# A minibinder against a putative thioesterase from Paludibacterium paludis

The binder covers a surface made of a largely nonpolar helical face, a neighbouring β-strand and the first few residues of the target chain. The target is a putative thioesterase domain-containing protein from Paludibacterium paludis, and the sequence shown may be one domain of it. The 67-residue binder meets it mainly through its first helix and third strand.

Target sequence: MGAIIRHAGPDRLILDAPLAPNLNHHGTLFGGSGAALAILAAWSLVHVRLADEGLVADLVIQRHAMEYEKPVAKAVTVEAMLLQEGAWPGFLRMLERKGRARIAVLAVLLEEGEVRGRLSGEFVAMKKSEK

Starting binder: DIEVLQRLLKAMEKAFEEVKKKKGKTTSVKFKFDGKTYELKVEYDDDDDDDSGNFELELRELDDDDN

Computed backbone of the complex, before any changes:
């Protein structure tokens, strides 16, 4: 997939991916690659936010839906974010107190600034024991 | 640390490419990152084998406690 992180911050995780290794037989982005890129971006966002809190957790995406609005025919940019920023404090509290919490995420696939696809999903974080 | 995250992303991409090559609807690949083993499970549901593809991805750290 060749993904490179362009930006990694608490608000957004942005990565770029070339088209060539992700082609389908029509010469556009293979839908499975697009969904994987979106999930990887969202995973990375939650990971970065947890690291900023000083936490380490296993992350599993449980529910997701990927929708393509238009084919992607060039290099793609993926931007991941929380579905609702206001959910983060409760997520942190649950994770620290119960060792498991859920957080909803959104990722968009952009071609030259135009949205070509959207992923919505929910990560389950499971706190690892410190060592 | 962006560099650590980039390395993890590369490992996950490689695992996904291996799953894609297998072309199974439910497959898994194991990979190592930072001395730990992870399992990437993919359920691939391609309704048309065209531009649309749905898949579920589960990434978890594997413990060796089954041994």
């Amino acid at each position: 997939m060749g993904a490179i992180i362009r930006h990694a911050g608490p608000d957004r995780l942005i990565l770029d991916a070339p088209l060539a290794p992700n082609l389908n037989h029509h010469g556009t982005l293979f839908g499975g690659s697009g969904a994987a890129l979106a999930i990887l971006a969202a995973w990375s966002l939650v990971h970065v936010r947890l690291a900023d809190e000083g936490l380490v957790a296993d992350l599993v995406i449980q529910r997701h839906a990927m929708e393509y609005e238009k084919p992607v025919a060039k290099a793609v940019t993926v931007e991941a974010m929380l579905l609702q920023e206001g959910a983060w404090p409760g997520f942190l509290r649950m994770l620290e107190r119960k060792g498991r919490a859920r957080i909803a995420v959104l990722a968009v696939l952009l071609e030259e600034g135009e949205v070509r696809g959207r992923l919505s999903g929910e990560f389950v974080a499971m706190k690892k024991s410190e060592k | 640390d962006i560099e650590v995250l980039q390395r993890l992303l590369k490992a996950m991409e490689k695992a996904f490419e291996e799953v894609k090559k297998k072309k199974g609807k439910t497959t898994s690949v194991k990979f190592k990152f930072d001395g730990k083993t992870y399992e990437l499970k993919v359920e691939y549901d391609d309704d048309d084998d065209d531009d649309s593809g749905n898949f579920e991805l589960e990434l978890r750290e594997l413990d060796d406690d089954d041994n």

Every structure and outcome here is computed, and none comes from an assay. Each variant is made from, and compared with, the best design so far, called the working design.

## The strand and the amino-terminal patch

In silico, S52A with E58A should not appreciably alter affinity for the target. Binder position 52, in a loop, has no steady partner as either serine or alanine. On the third strand, Ala58 gives up the contact that Glu58 makes with target Val60, at no evident net cost. Neither mutation is kept.

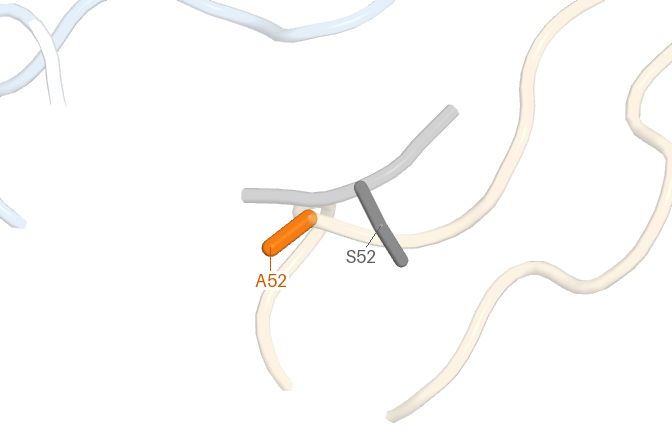
S52A, with the old side chain gray and the new one orange; target residues, blue in the close-ups, are too distant to be drawn here. The close-ups each come from a single predicted structure, whose polar contacts are dashed; the discussion ignores those that don't recur across predictions.

The E13Q variant shows essentially unchanged predicted binding. Binder Glu13, on the first helix, hydrogen bonds to the backbone of target Gly2 and Ala3. Glutamine keeps those bonds and still rests against target Met1 and Ala3, which suggests that the charge is dispensable. Glu13 stays.

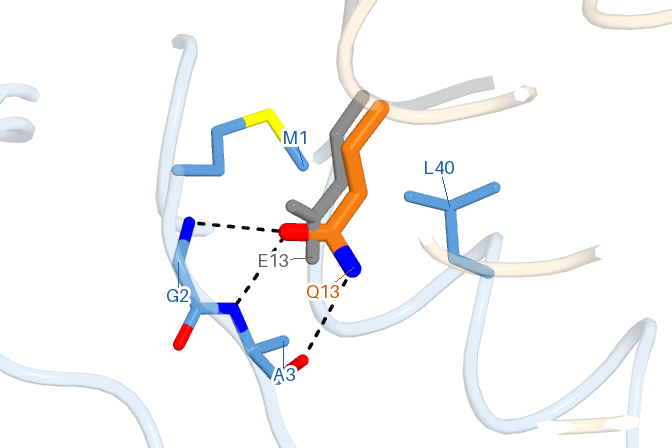
E13Q beside target Met1, Gly2, Ala3 and Leu40.

If the binder is given K20M, N54F and D66E, it is predicted to bind the target better. Binder Lys20 lies against target Phe30, whereas Met20 also reaches Gly32 and Ser33, and an uncharged, flexible side chain plausibly suits this shallow patch. Binder Phe54 only grazes target Arg63 and His64, and position 66 has no steady contact before or after. The share of each mutation is unknown, and all three enter the working design.

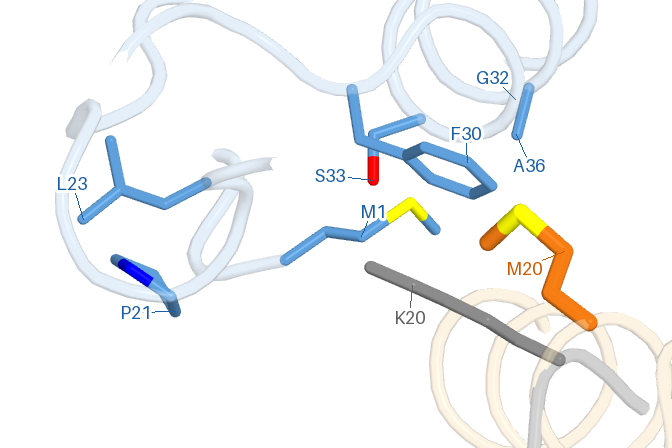
K20M with nearby target residues, including Phe30, Gly32 and Ser33.

In silico, L57M should raise affinity for the target. Binder Leu57 sits against target Ile39 and Ile61, while Met57 lies against target Trp43 and preserves the backbone hydrogen bond with target Ile61. Methionine's reach and polarizable sulfur often suit aromatic rings, which may explain the gain. Met57 is carried forward.

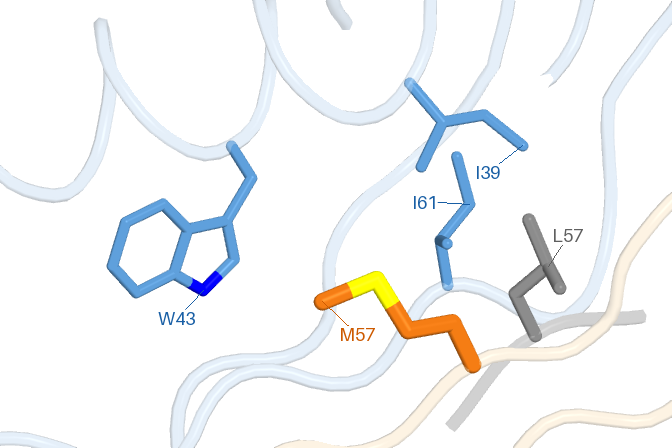
L57M among target Ile39, Trp43 and Ile61.

The E13M variant shows about the same computed binding. Binder Met13 loses glutamate's hydrogen bond to the backbone of target Ala3 but lies along Met1, Gly2 and Ala3. Packing may make up for the polar contact, or that bond may matter little. The working design retains Glu13.

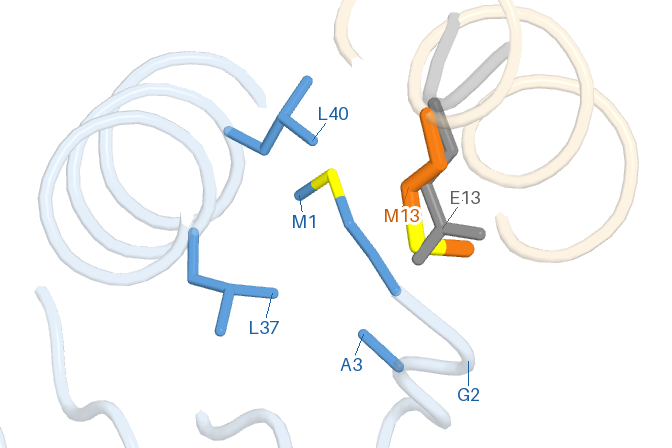
E13M near target Met1, Gly2, Ala3, Leu37 and Leu40.

If the binder is given E58P, it is expected to bind the target far worse. Binder Glu58 leans on target Val60, but the proline variant cannot be placed reliably, so its contacts are unknown. Proline lacks an amide hydrogen and restricts the backbone, so it probably distorts the strand just beside the bond between binder Met57 and target Ile61. The mutation is dropped.

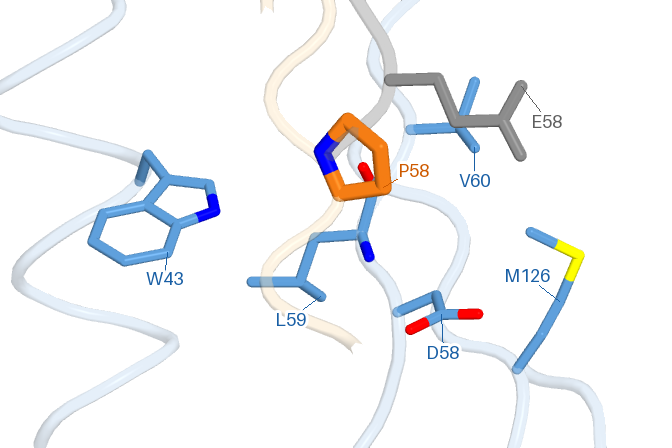
E58P laid onto the earlier design's pose, near target Trp43, Asp58, Leu59, Val60 and Met126.

## The loop and the strand it leads into

In silico, D51P should raise affinity for the target. Binder Asp51 rests on target Phe30, whereas Pro51 only brushes Gly31 and Gly32, and the neighbouring binder Ser52 gains a contact with target Met66. In this loop, proline's rigidity may favor a shape that fits the surface. Pro51 joins the working design.

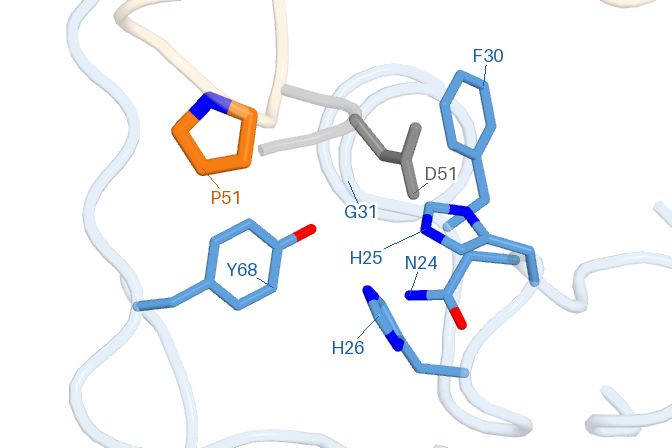
D51P with surrounding target residues, including Phe30, Gly31 and Tyr68.

The variant with E13D and F55T shows poorer predicted binding. Binder Asp13 still hydrogen bonds to the target's amino-terminal backbone, though it no longer packs against Ala3. Binder Phe55 covers target Gly32, Ala35, Ala36 and Ile39, while Thr55 merely skims Gln62 and His64. New contacts from binder Phe54 to target Ala36 and binder Met57 to target Ile39 do not make up the loss. Removing the ring is the likelier cause, though it is not isolated, and both mutations are discarded.

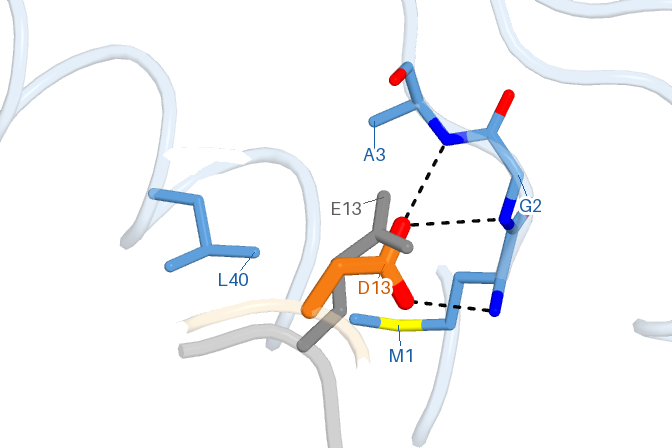
E13D beside target Met1, Gly2, Ala3 and Leu40.

If the binder is given E58A alone, it is predicted to bind the target worse. Both glutamate and alanine touch target Val60, so the contacts do not explain the loss. The same mutation makes little difference alongside S52A in the starting design, so its effect may depend on the surrounding sequence. Glu58 remains.

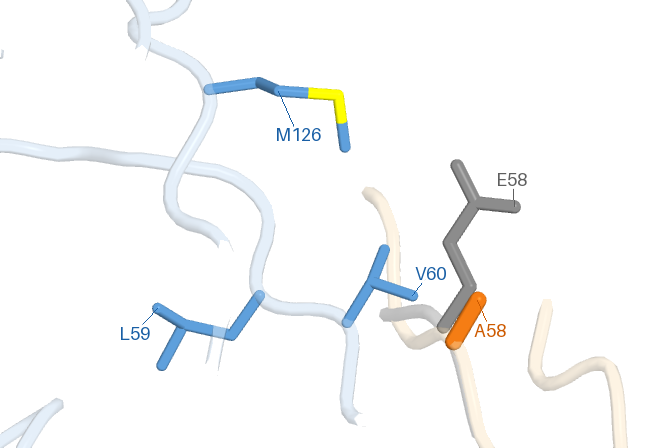
E58A near target Leu59, Val60 and Met126.

In silico, S52G with E61Q should leave affinity about where it is. Binder Ser52 lies against target Gly31 and Met66, whereas glycine makes only glancing contact with Gly31, Gly32, Ala35 and Tyr68. Binder Gln61 keeps glutamate's backbone hydrogen bonds to target Asp58 and Lys128, as one would expect of bonds that need no particular side chain. Neither mutation is adopted.

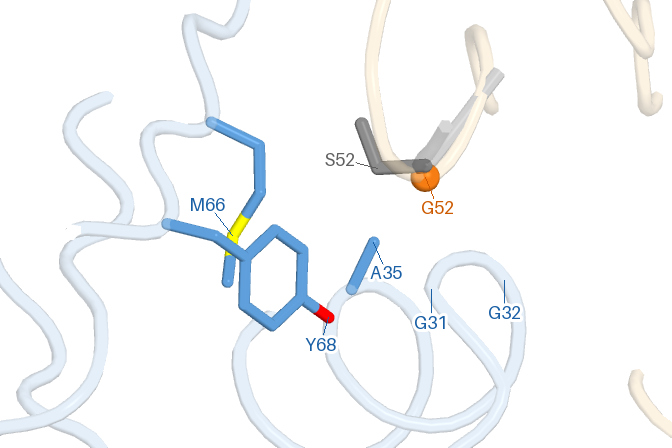
S52G among target Gly31, Gly32, Ala35, Met66 and Tyr68.

## The helix at the target's amino terminus

The variant combining E13Q, E17D and S28V shows better modelled binding. Binder Gln13 keeps the hydrogen bonds to target Gly2 and Ala3 and adds a contact with Leu40. Binder Asp17 holds target Met1 much as Glu17 does, and position 28 has no steady partner either way. Elsewhere, binder Leu5 loses contact with target Ser44. E13Q alone is neutral in the starting design, and the contacts give no clear source for this gain. All three mutations are carried forward.

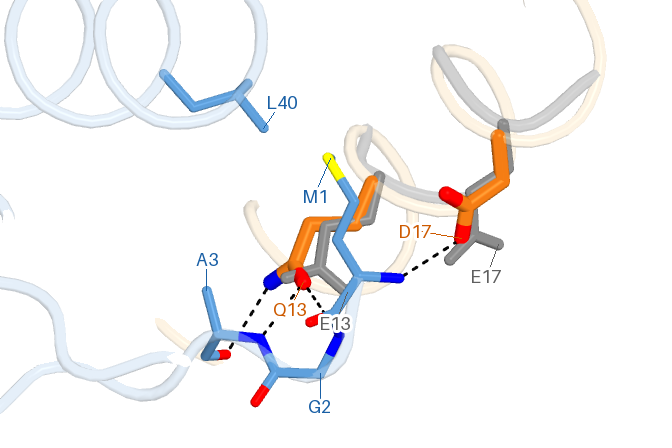
E13Q and E17D beside target Met1, Gly2, Ala3 and Leu40.

## The strand near target Trp43 and Asp58

If the binder is given F33V and L59H, it is expected to bind the target better. Like the leucine it replaces, binder His59 lies against target Trp43 and pairs through its backbone with target Leu59. Binder position 33 has no steady target contact, so any effect there is probably indirect. Binder Arg60 gains a salt bridge with target Asp58, binder Met57 reaches target Phe123 and binder Leu5 regains target Ser44, while binder Leu9 loses target Leu15. This suggests a small reseating of the interface that cannot be assigned to either mutation. Both are kept.

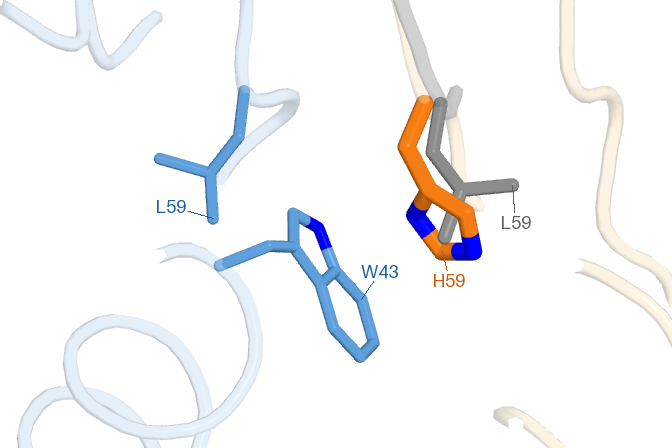
L59H in the binder, beside target Trp43 and Leu59.

In silico, D50K, R60N and E61K together should lower affinity sharply. In the working design, binder Asp50 grazes target Met66, binder Arg60 pairs with target Asp58, and binder Glu61 rests on target Val56 while making backbone hydrogen bonds to Asp58 and Lys128. No dependable bound arrangement emerges for the variant. Removing the salt bridge and placing a lysine near target Lys128 are plausible causes, but neither is tested separately. None of the three is retained.

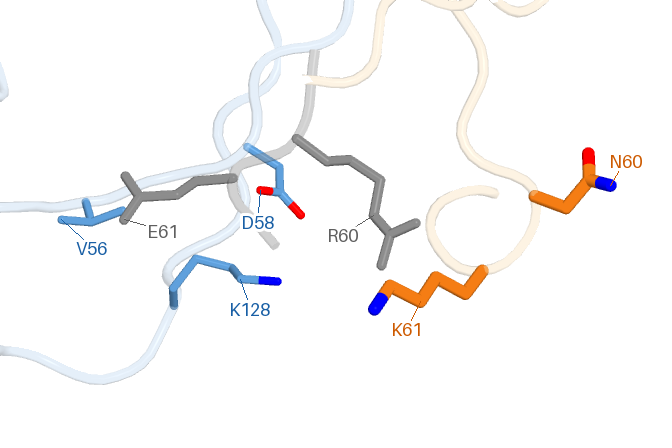
E61K and R60N laid onto the earlier design's pose, near target Val56, Asp58 and Lys128.

The H59R variant shows poorer computed binding. Binder Arg59 keeps both the contact with target Trp43 and the backbone pairing, but its neighbours suffer. Binder Met57 leaves target Phe123, binder Arg60 loses its salt bridge with target Asp58, and binder Glu61 leaves target Val56. A long, charged side chain may seat this stretch less well than a compact ring. His59 stays.

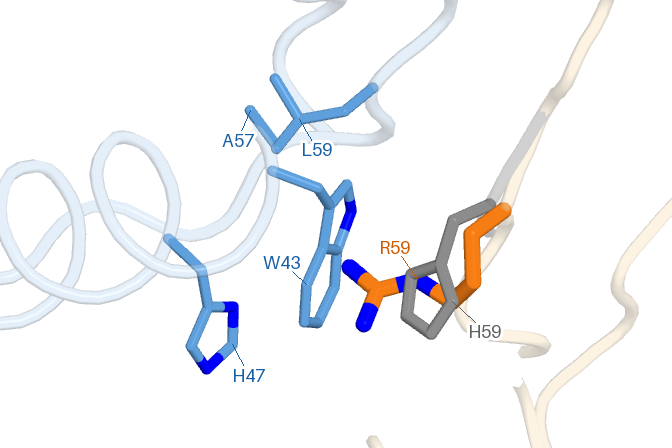
H59R among target Trp43, His47, Ala57 and Leu59.

## The loops on either side of the strand

If the binder is given F31Y and S52A, it is predicted to bind the target better. Binder position 31 has no steady target contact with either ring, and Ala52 touches target Met66 just as serine does. Binder Tyr44 loses its contact with target Gly32. These contacts do not account for the improvement, and neither mutation is tested alone. Both enter the working design.

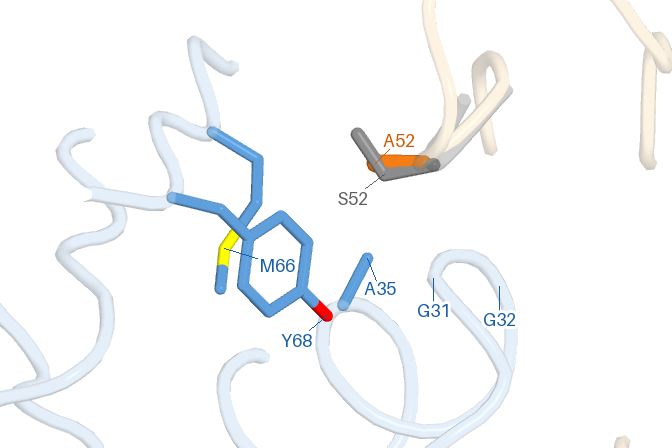
S52A among target Gly31, Gly32, Ala35, Met66 and Tyr68.

In silico, D64E should make little difference to affinity. This binder loop position keeps its charge and has no steady partner in either form. Small shifts elsewhere, such as binder Ile2 moving from target Ile5 to Ala8, have no evident net effect. Asp64 is retained.

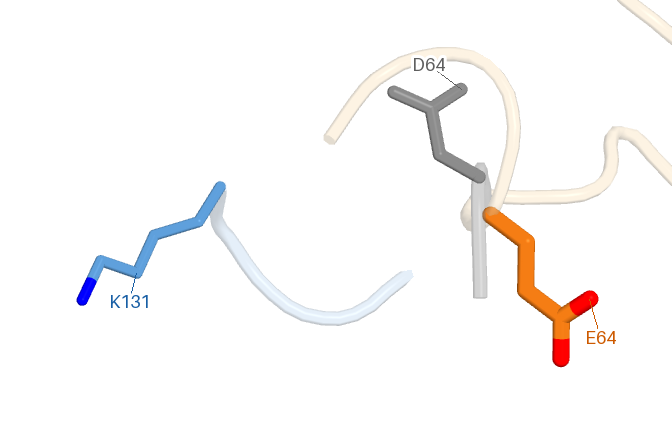
D64E near target Lys131.

## The target helix around Ala36

The variant with I2L and F55R shows poorer predicted binding. Binder Leu2 touches target Ile5 as isoleucine does. Binder Arg55 abandons the nonpolar patch that phenylalanine covers and bonds through its backbone to target Arg63, bringing two positive charges close together. Binder Phe54 moves onto target Gly32 and Ala36, and binder Asp50 forms a salt bridge with target Arg63, but these do not compensate. As with F55T, loss of the ring is the probable but unisolated cause. Both mutations are dropped.

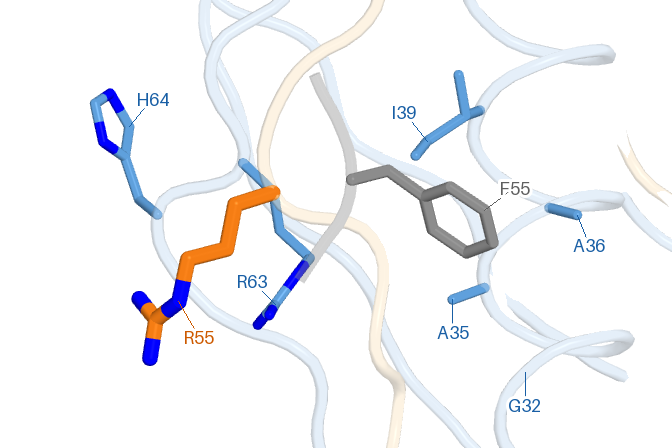
F55R among target Gly32, Ala35, Ala36, Ile39, Arg63 and His64.

If the binder is given F16I, it is expected to bind the target far worse. Binder Phe16 spans target Met1, Ala36 and Leu40, and the shorter, branched isoleucine no longer reaches Ala36. Despite a few new contacts elsewhere, binder Phe55 loses target Gly32 and Ala35, and binder Glu56 loses target Gln62. The ring at position 16 thus appears both to fill its own site and to support the strand's fit. Phe16 stays.

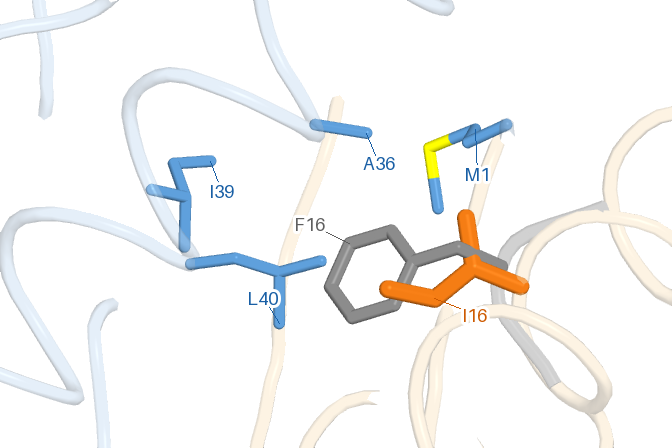
F16I beside target Met1, Ala36, Ile39 and Leu40.

## The interface as a whole

The best design overall is the working design that emerges from F31Y and S52A, and it is predicted to bind far better than the start. It carries E13Q, E17D, K20M, S28V, F31Y, F33V, D51P, S52A, N54F, L57M, L59H and D66E.

Final binder: DIEVLQRLLKAMQKAFDEVMKKKGKTTVVKYKVDGKTYELKVEYDDDDDDPAGFFEMEHRELDDDEN

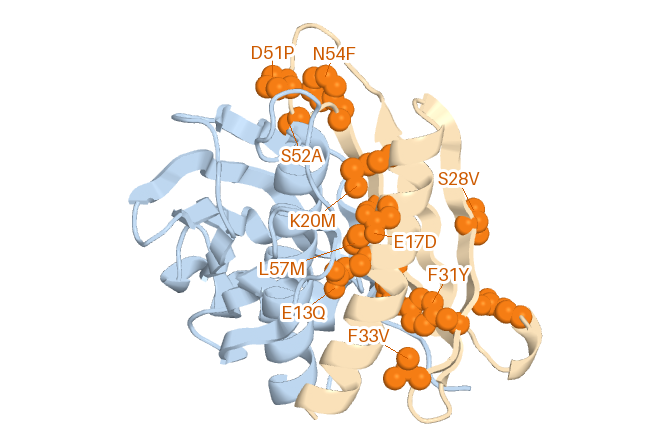
The final complex, with the target pale blue, the binder pale orange and the side chains that differ from the start shown as orange spheres.

The predictions favor a binder that covers the target's helical face with large nonpolar side chains. The clearest case is binder Phe16, over target Ala36 and Leu40. Binder Phe55 appears to play a similar part at target Ala35 and Ile39, though that evidence comes from paired mutations. Binder Leu5, Leu8, Leu9 and Met12 extend the nonpolar contact but are untested. Beside target Trp43, methionine is favored over leucine at binder position 57, and histidine over arginine at 59.

The predictions also favor a third strand that pairs with the backbone of target Leu59 and Ile61, with binder Glu58 over target Val60 and binder Arg60 near target Asp58. Proline suits binder loop position 51, while Met20 and Ala52 belong to favored combinations. Binder position 13 is permissive, accepting glutamate, glutamine or methionine. The binder changes to avoid, by these predictions, are proline at strand position 58, alanine there in the improved background, loss of the aromatic ring at 16 or 55, arginine at 59, and the combined charge changes at 50, 60 and 61.